A loop phenylalanine, set between a second phenylalanine and an isoleucine, marked the site on ribonuclease VapC from the Patescibacteria group. A nanobody was modelled against this loop and the neighbouring helices. All structures and effects here were computational, with prediction rather than an assay deciding each outcome.

Target: MEKIVIDTDILINYWRGEVAPLSELLKQGAEGSLELVASPIMLFEFYSGLELESPASRERADLLFSQFFIQDVTPPIAKLAAQLVRKNKLEGKVGKLDVLIAATAMILGAKLLTENRRHFTLIPGVHFVE

Starting nanobody: DVQLVESGGGLVQAGGSLRVSCAASGRSISDYNMGWFRQAPGKEREFVAAILWFIDSAYYADSVKGRFTISRDSAKNTVYLQMNSLKPEDTAVYYCAANRKSSLNRFKRGLGLDYWGQGTQVTVSS

This is the structural model for those sequences.
């Protein structure tokens, strides 16, 4: 089954009304034809937004994330991210959280859906959703 | 591994209430999606309620929404199902189930449910 890691910017755009591209993927995930993946990193980034101050907004966000498989940042993922930073001299060039998101996708054999591919172009081995 | 043991089933009159419990051992329930399924005689096992490992909100089958409440007590490593306004159609064996990190949709379909209790009988008389 295909796995797709959804970057935070896609989730934020969906939340604000830009239903594509995530709306079709949510339908496919509900049908069981693919698995949508999020990281606790994305939960941290998403729920820290000021739009999430109200309990109603947090409940709505909970419903959105209930549709995802939440992949922990495991030691293998953390060690891969560290290796990517070292081997490719990424310190100061790519955000550490982005490297962890990329490592998550790589460990899972998943594609990454993002609006900001440039954040990831220096990280070898990332496969994007077209 | 996590082991699940249900308790609290019994006979109750229609309109009554009952609380069933699922005691977990071996691992903390805070790491698992937890929920309840039920199986009436001659029917397939069906989803009743779930609570996901990272969410405080609960999710219910339409047939029990508004009448049943799932909750968890991490200190006691236990999940509860409070069943109110019981109907004869609620008569079933109630099973506690758990898995790790799946989406709600997969949980509701019974996909990847690695851990099940033995079940507890709930009988609602007319």
């Amino acid at each position: 089954m295909e796995k797709i890691v959804i970057d935070t910017d896609i989730l934020i755009n969906y939340w604000r009304g830009e239903v594509a591209p995530l709306s079709e993927l949510l339908k496919q995930g509900a049908e069981g034809s693919l698995e949508l993946v999020a990281s606790p990193i994305m939960l941290f980034e998403f729920y820290s937004g000021l739009e999430l101050e109200s309990p109603a907004s947090r409940e709505r966000a909970d419903l959105l994330f209930s549709q995802f498989f939440i992949q922990d940042v495991t030691p293998p993922i953390a060690k891969l991210a560290a290796q990517l930073v070292r081997k490719n001299k990424l310190e100061g060039k790519v955000g550490k959280l982005d490297v962890l998101i990329a490592a998550t996708a790589m460990i899972l054999g998943a594609k990454l859906l993002t609006e900001n591919r440039r954040h990831f172009t220096l990280i070898p081995g990332v496969h994007f959703v077209e | 591994d996590v082991q699940l043991v249900e308790s609290g089933g019994g006979l109750v009159q229609a309109g009554g209430s009952l609380r069933v419990s699922c005691a977990a051992s071996g691992r903390s329930i805070s790491d698992y999606n937890m929920g309840w399924f039920r199986q009436a005689p001659g029917k397939e096992r069906e989803f009743v309620a779930a609570i996901l490992w990272f969410i405080d909100s609960a999710y219910y089958a339409d047939s029990v929404k508004g009448r049943f409440t799932i909750s968890r007590d991490s200190a006691k490593n236990t999940v509860y199902l409070q069943m109110n306004s019981l109907k004869p159609e609620d008569t079933a064996v109630y099973y506690c189930a758990a898995n790790r990190k799946s989406s709600l949709n997969r949980f509701k379909r019974g996909l990847g449910l690695d851990y099940w209790g033995q079940g507890t009988q709930v009988t609602v008389s007319s």

Numbering ran sequentially along each chain, not by an antibody scheme. Each step made substitutions in the template, the best binder to that point. Initially, binder CDR2 lay against target Leu43, Asp62 to Ser66 and Ile70, while CDR3 followed target Ser66 to Asp72 and reached Ala30 and Glu31.

The first step was p.Leu104Gln in CDR3, where leucine packed against target Ser66 and shared a backbone hydrogen bond with it. According to the prediction, the variant bound worse than the template. No reliable pose emerged. Glutamine could make the same backbone bond, so leucine's nonpolar side chain probably mattered.

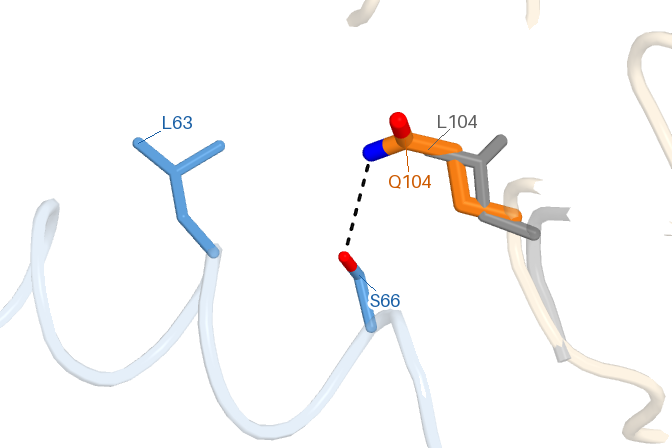
p.Leu104Gln near target Leu63 and Ser66, with the old side chain gray, the new one orange and target residues blue. Throughout, dashed lines are the polar contacts of just the one model drawn; only those that persist from model to model count as bonds in the text.

Next, p.Lys101Met replaced a CDR3 lysine that touched target Phe69, bonded backbone to backbone with Ile70 and formed a salt bridge with Asp72. It probably impaired binding. The binder could not be placed confidently, perhaps because methionine offered neither charge nor a hydrogen-bond donor in its side chain.

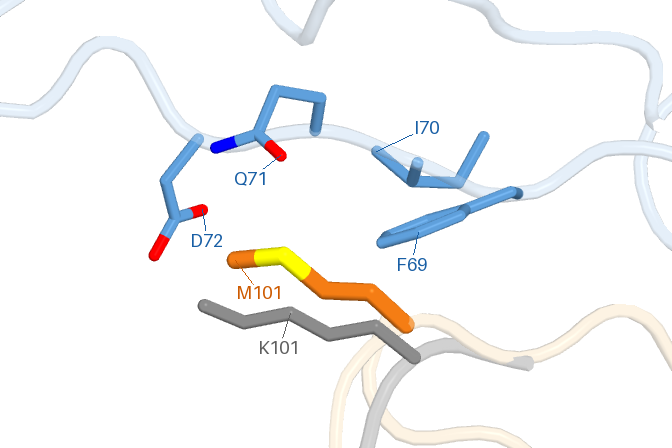
p.Lys101Met beside target Phe69, Ile70 and Asp72.

The step p.Lys101Asn/p.Ser102Gly/p.Arg109Tyr changed that lysine, a serine grazing target Phe68 and Phe69, and an arginine hydrogen-bonded to the backbone of target Ala30 and Glu31. Predicted recognition was poorer than in the template. The pose was uncertain; losing the arginine's bonds was one possible cause among the three changes.

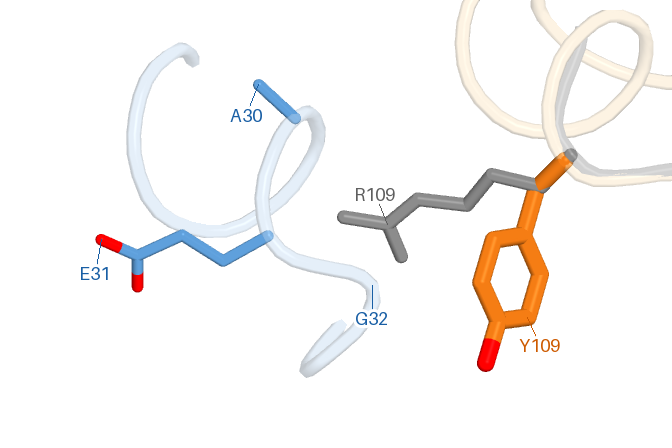
p.Arg109Tyr near target Ala30 and Glu31, laid onto the template's pose.

In p.Ser30Asn/p.Ser103Pro/p.Arg106Tyr, the CDR1 serine had no steady contact, Ser103 rested on target Gln67 and Phe68, and Arg106 brushed target Met1 and Glu35. Predicted affinity rose, and this became the template. Pro103 and Tyr106 both gained target Phe69, while Asn30 made no lasting contact. Binder Ser57 reached target Asp62, Lys101 lost target Phe69 and Ile70, and Asn105 stopped packing on target Ala30. Two rings against an aromatic side chain plausibly helped, though neither was tested alone.

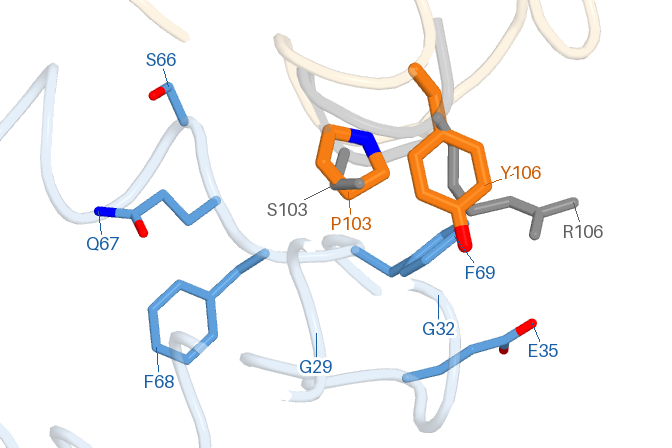
p.Ser103Pro/p.Arg106Tyr around target Gln67, Phe68 and Phe69.

Then p.Ser102Gly removed a side chain that now packed on target Phe69. With it installed, the nanobody was predicted to be a roughly equivalent binder, and the template stayed. Glycine only skimmed target Phe68 and Phe69, and binder Ser57 lost target Asp62. The serine apparently contributed little.

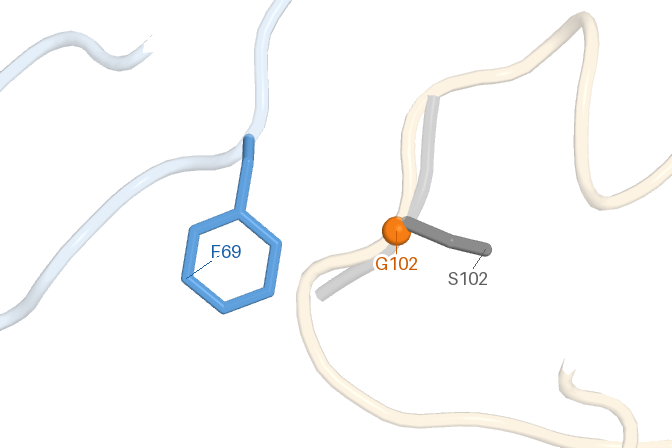
p.Ser102Gly beside target Phe69.

In CDR2, p.Leu52Lys replaced a leucine lying against target Ser66. When it was introduced, modelled binding was greatly weakened. No dependable pose remained, probably because a long, charged side chain suited this close packing poorly.

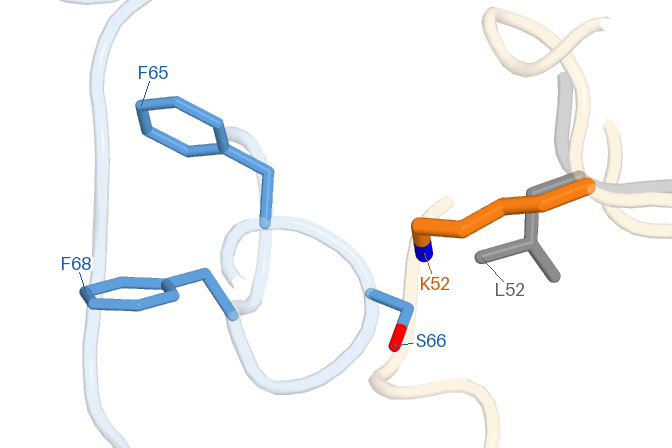
p.Leu52Lys near target Phe65, Ser66 and Phe68.

The step p.Lys101Asn/p.Asn105Ser/p.Lys108Glu changed the lysine paired with target Asp72, an asparagine just reaching target Ala30, and a lysine without steady contact. According to the prediction, the variant bound better, and it became the template. Asn101 packed on target Phe69 and hydrogen-bonded to the Ile70 backbone, while binder Arg100 took over the salt bridge. Ser105 grazed target Gly29 and Ala30; Glu108 stayed clear. Binder Asp56 gained a backbone bond to target Asp62, and Ile55 left target Ser66. A short amide seemed to suit the loop's edge, but the credit could not be separated.

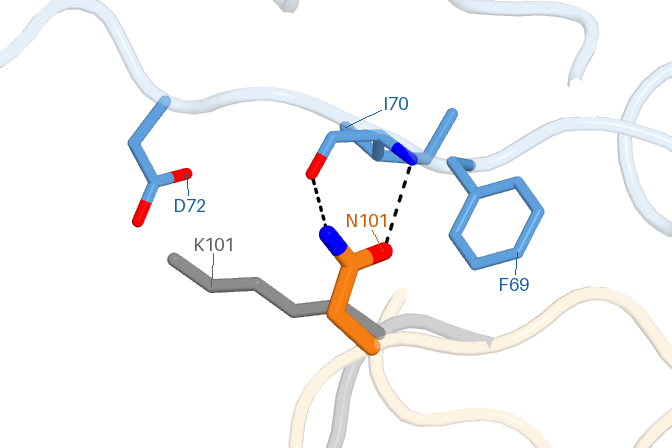
p.Lys101Asn beside target Phe69, Ile70 and Asp72.

Next came p.Ile55Phe/p.Pro103Ser/p.Leu104Gln, at residues packing respectively on target Asp62, Gln67 to Phe69, and Ser66. The combination probably impaired binding severely, and it gave no trustworthy pose. Gln104 had already scored as unfavorable alone; losing proline or adding bulk in CDR2 may have compounded it.

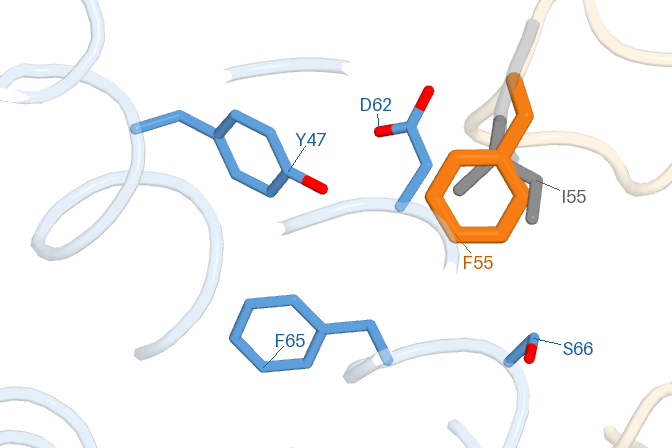
p.Ile55Phe near target Tyr47, Asp62, Phe65 and Ser66.

The substitution p.Phe54Val shortened a CDR2 side chain packed against target Leu43, Phe65 and Ile70. Predicted recognition was far poorer, with no settled pose. Valine, although hydrophobic, was probably too small to span this nonpolar patch.

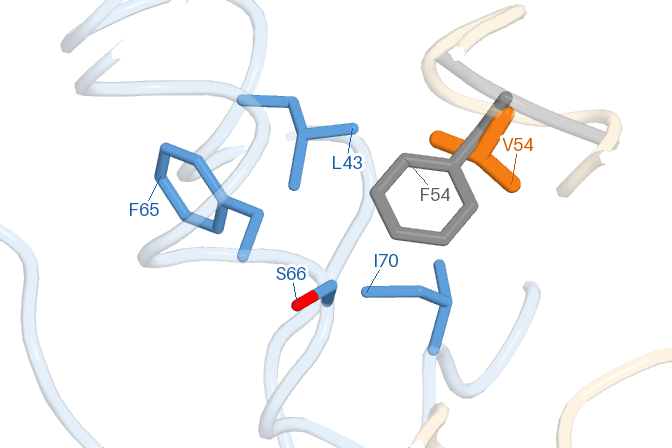
p.Phe54Val among target Leu43, Phe65 and Ile70.

With p.Arg100Asn/p.Asn101Ser/p.Pro103Leu, the step altered the partners of target Asp72, of Phe69 and Ile70, and of Gln67 to Phe69. Computed affinity fell steeply. The placement became unreliable, plausibly because charge, amide and proline rigidity were removed together.

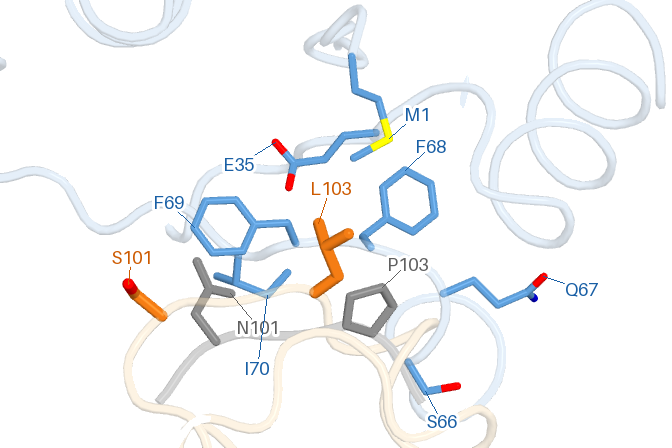
p.Pro103Leu/p.Asn101Ser along target Ser66 to Ile70.

Then p.Arg109Ser replaced the arginine bonded to the backbone of target Ala30. With it installed, the nanobody was predicted to be an inferior binder. Serine made no steady contact, although binder Asn101 gained a backbone bond with target Ile70. Arginine's reach was probably needed to touch that helix.

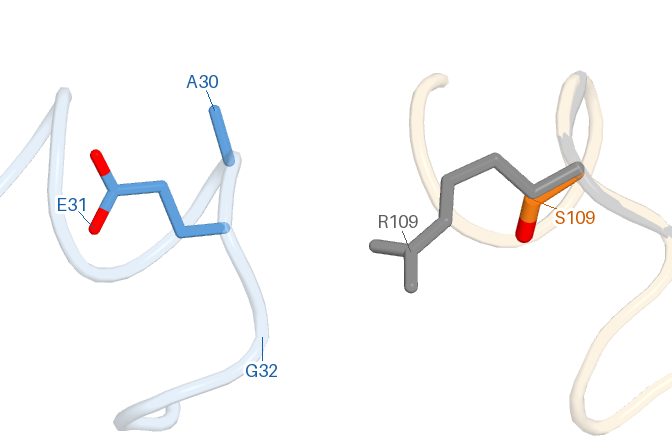
p.Arg109Ser near target Ala30, Glu31 and Gly32.

The step p.Asn101Leu/p.Ser102Leu/p.Ser105His changed the asparagine on target Phe69 and Ile70, and two serines lightly touching target Phe68 and Phe69, and Gly29 and Ala30. When these were introduced, modelled binding was much weakened. No convincing pose was found. Leucine lacked the amide's hydrogen bonding, and the added bulk may have crowded CDR3.

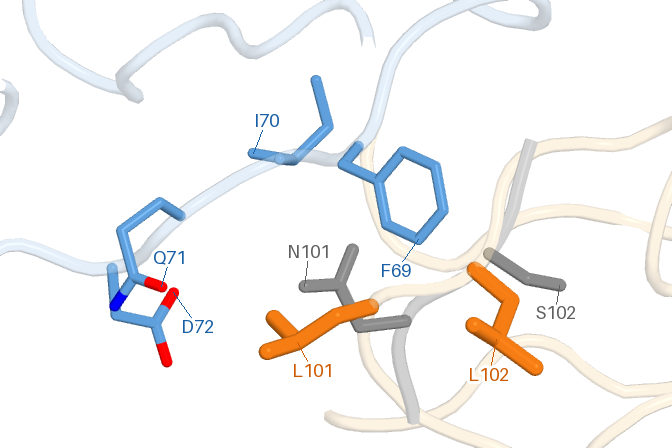
p.Asn101Leu/p.Ser102Leu along target Phe69 to Asp72.

The substitution p.Leu104Met revisited the leucine packed on and backbone-bonded to target Ser66. According to the prediction, the variant bound worse. Methionine kept both interactions, so contacts did not explain the loss; leucine's branched, less flexible shape may have fitted better.

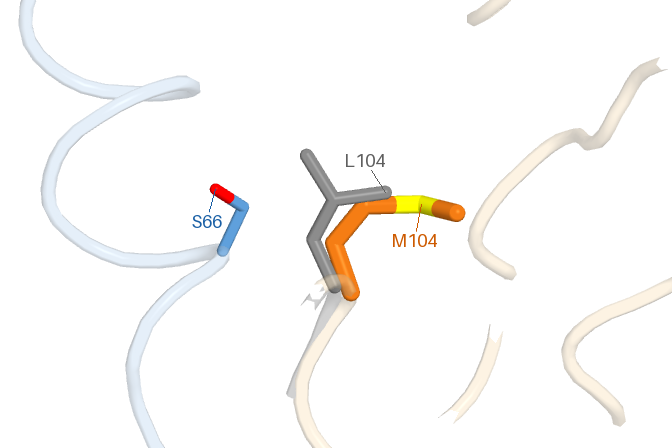
p.Leu104Met beside target Ser66.

In p.Leu52Ile/p.Ser57Glu/p.Leu104Ile, both leucines had lain on target Ser66, and the serine had packed against and hydrogen-bonded to target Asp62. The set probably impaired binding badly, and its pose was unresolved. Glutamate near the acidic target Asp62 and Glu59 may have been repelled, or the isoleucines may have branched too near the backbone.

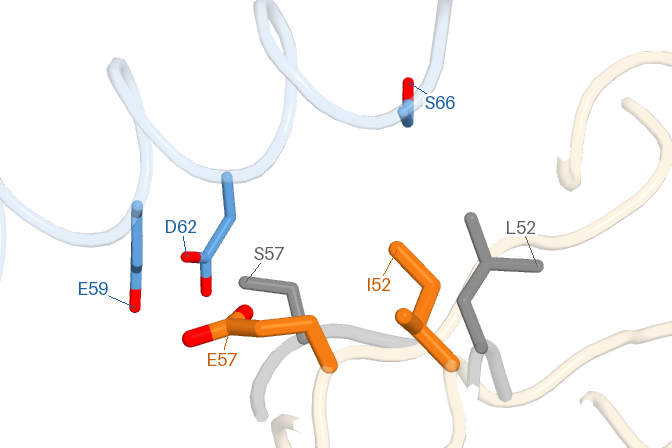
p.Ser57Glu/p.Leu52Ile near target Glu59, Asp62 and Ser66, laid onto the template's pose.

The step p.Asn101Lys/p.Pro103Ser/p.Tyr106Arg restored starting residues at three positions packing on target Phe69, with Tyr106 also touching target Gly32. Predicted recognition was far poorer than in the template. No firm pose survived, which suggested that these residues mattered as a group around the phenylalanine.

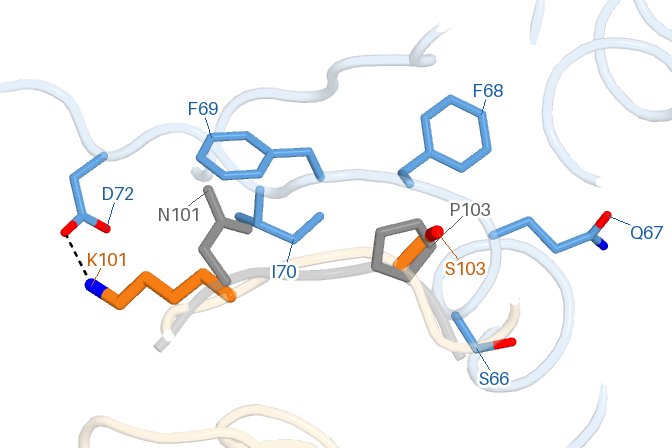
p.Pro103Ser/p.Asn101Lys along target Ser66 to Ile70 and Asp72.

Next, p.Asn101Lys/p.Ser102Gly/p.Tyr106Asp changed two of those partners of target Phe69 and the serine that grazed it. Computed affinity dropped sharply, leaving the binder's position in doubt. Charged side chains were probably poor replacements against the aromatic ring.

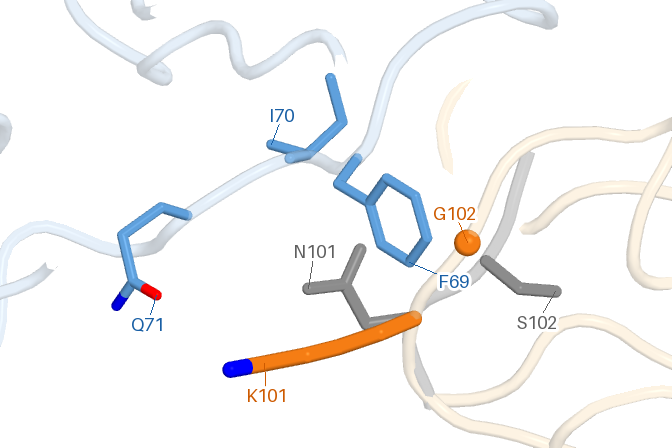
p.Asn101Lys/p.Ser102Gly near target Phe69, Ile70 and Gln71, laid onto the template's pose.

In CDR2, p.Tyr59Val replaced a tyrosine in only light contact with target Asp62, Leu63 and Ser66. With it installed, the nanobody was predicted to be a much inferior binder. Valine held no steady contact, and binder Asn101 lost its bond to target Ile70. Such light contacts hardly explained the size of the loss; tyrosine may have helped orient the whole binder.

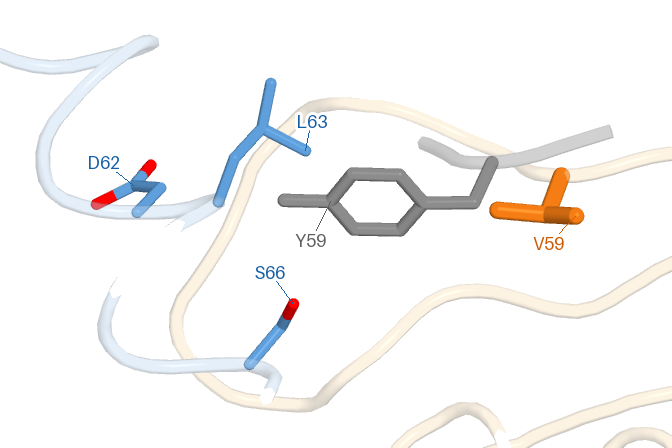
p.Tyr59Val near target Asp62, Leu63 and Ser66.

The substitution p.Ser102Gly was tried on this template too, where the serine only brushed target Phe68 and Phe69. When it was introduced, modelled binding improved, and it was kept. Glycine touched the same residues just as lightly, while binder Arg100 lost its salt bridge and Pro103 left target Phe68. Contacts did not explain the gain. Glycine's backbone freedom may have suited the Asn101 loop, since it had been about neutral in the template with Lys101.

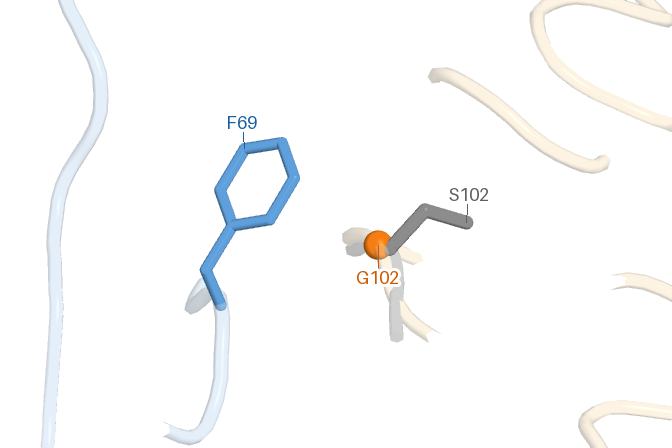
p.Ser102Gly next to target Phe69.

That variant was the best overall, carrying p.Ser30Asn/p.Lys101Asn/p.Ser102Gly/p.Ser103Pro/p.Asn105Ser/p.Arg106Tyr/p.Lys108Glu. It was predicted to bind far better than the starting nanobody, with a moderately confident interface.

Final nanobody: DVQLVESGGGLVQAGGSLRVSCAASGRSINDYNMGWFRQAPGKEREFVAAILWFIDSAYYADSVKGRFTISRDSAKNTVYLQMNSLKPEDTAVYYCAANRNGPLSYFERGLGLDYWGQGTQVTVSS

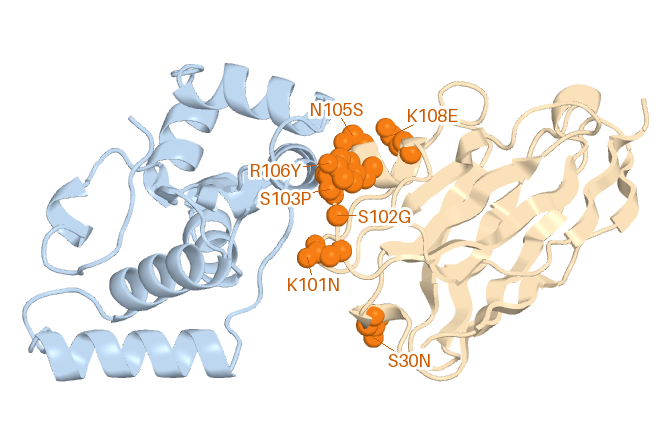
The final complex, with the target pale blue, the binder pale orange and side chains differing from the start as orange spheres.

The predictions favored a binder that covered two nonpolar features. Target Leu43, Phe65 and Ile70 took the large ring of binder Phe54, with Trp53 alongside. Target Phe69 took binder Asn101, Pro103 and Tyr106, supported as a group, with glycine at 102. Between them, target Ser66 suited leucines at binder 52 and 104 and tyrosine at 59. Hydrogen bonds ran from binder Ser57 and Tyr59 to target Asp62, and from Asn101, Leu104 and Arg109 to the backbone of target Ile70, Ser66 and Ala30. The best design had no salt bridge to target Asp72. The predictions disfavored shrinking binder 54, 59 or 109, lysine at 52, methionine at 101 and replacing Leu104, and, less certainly, charge at 57 or 106.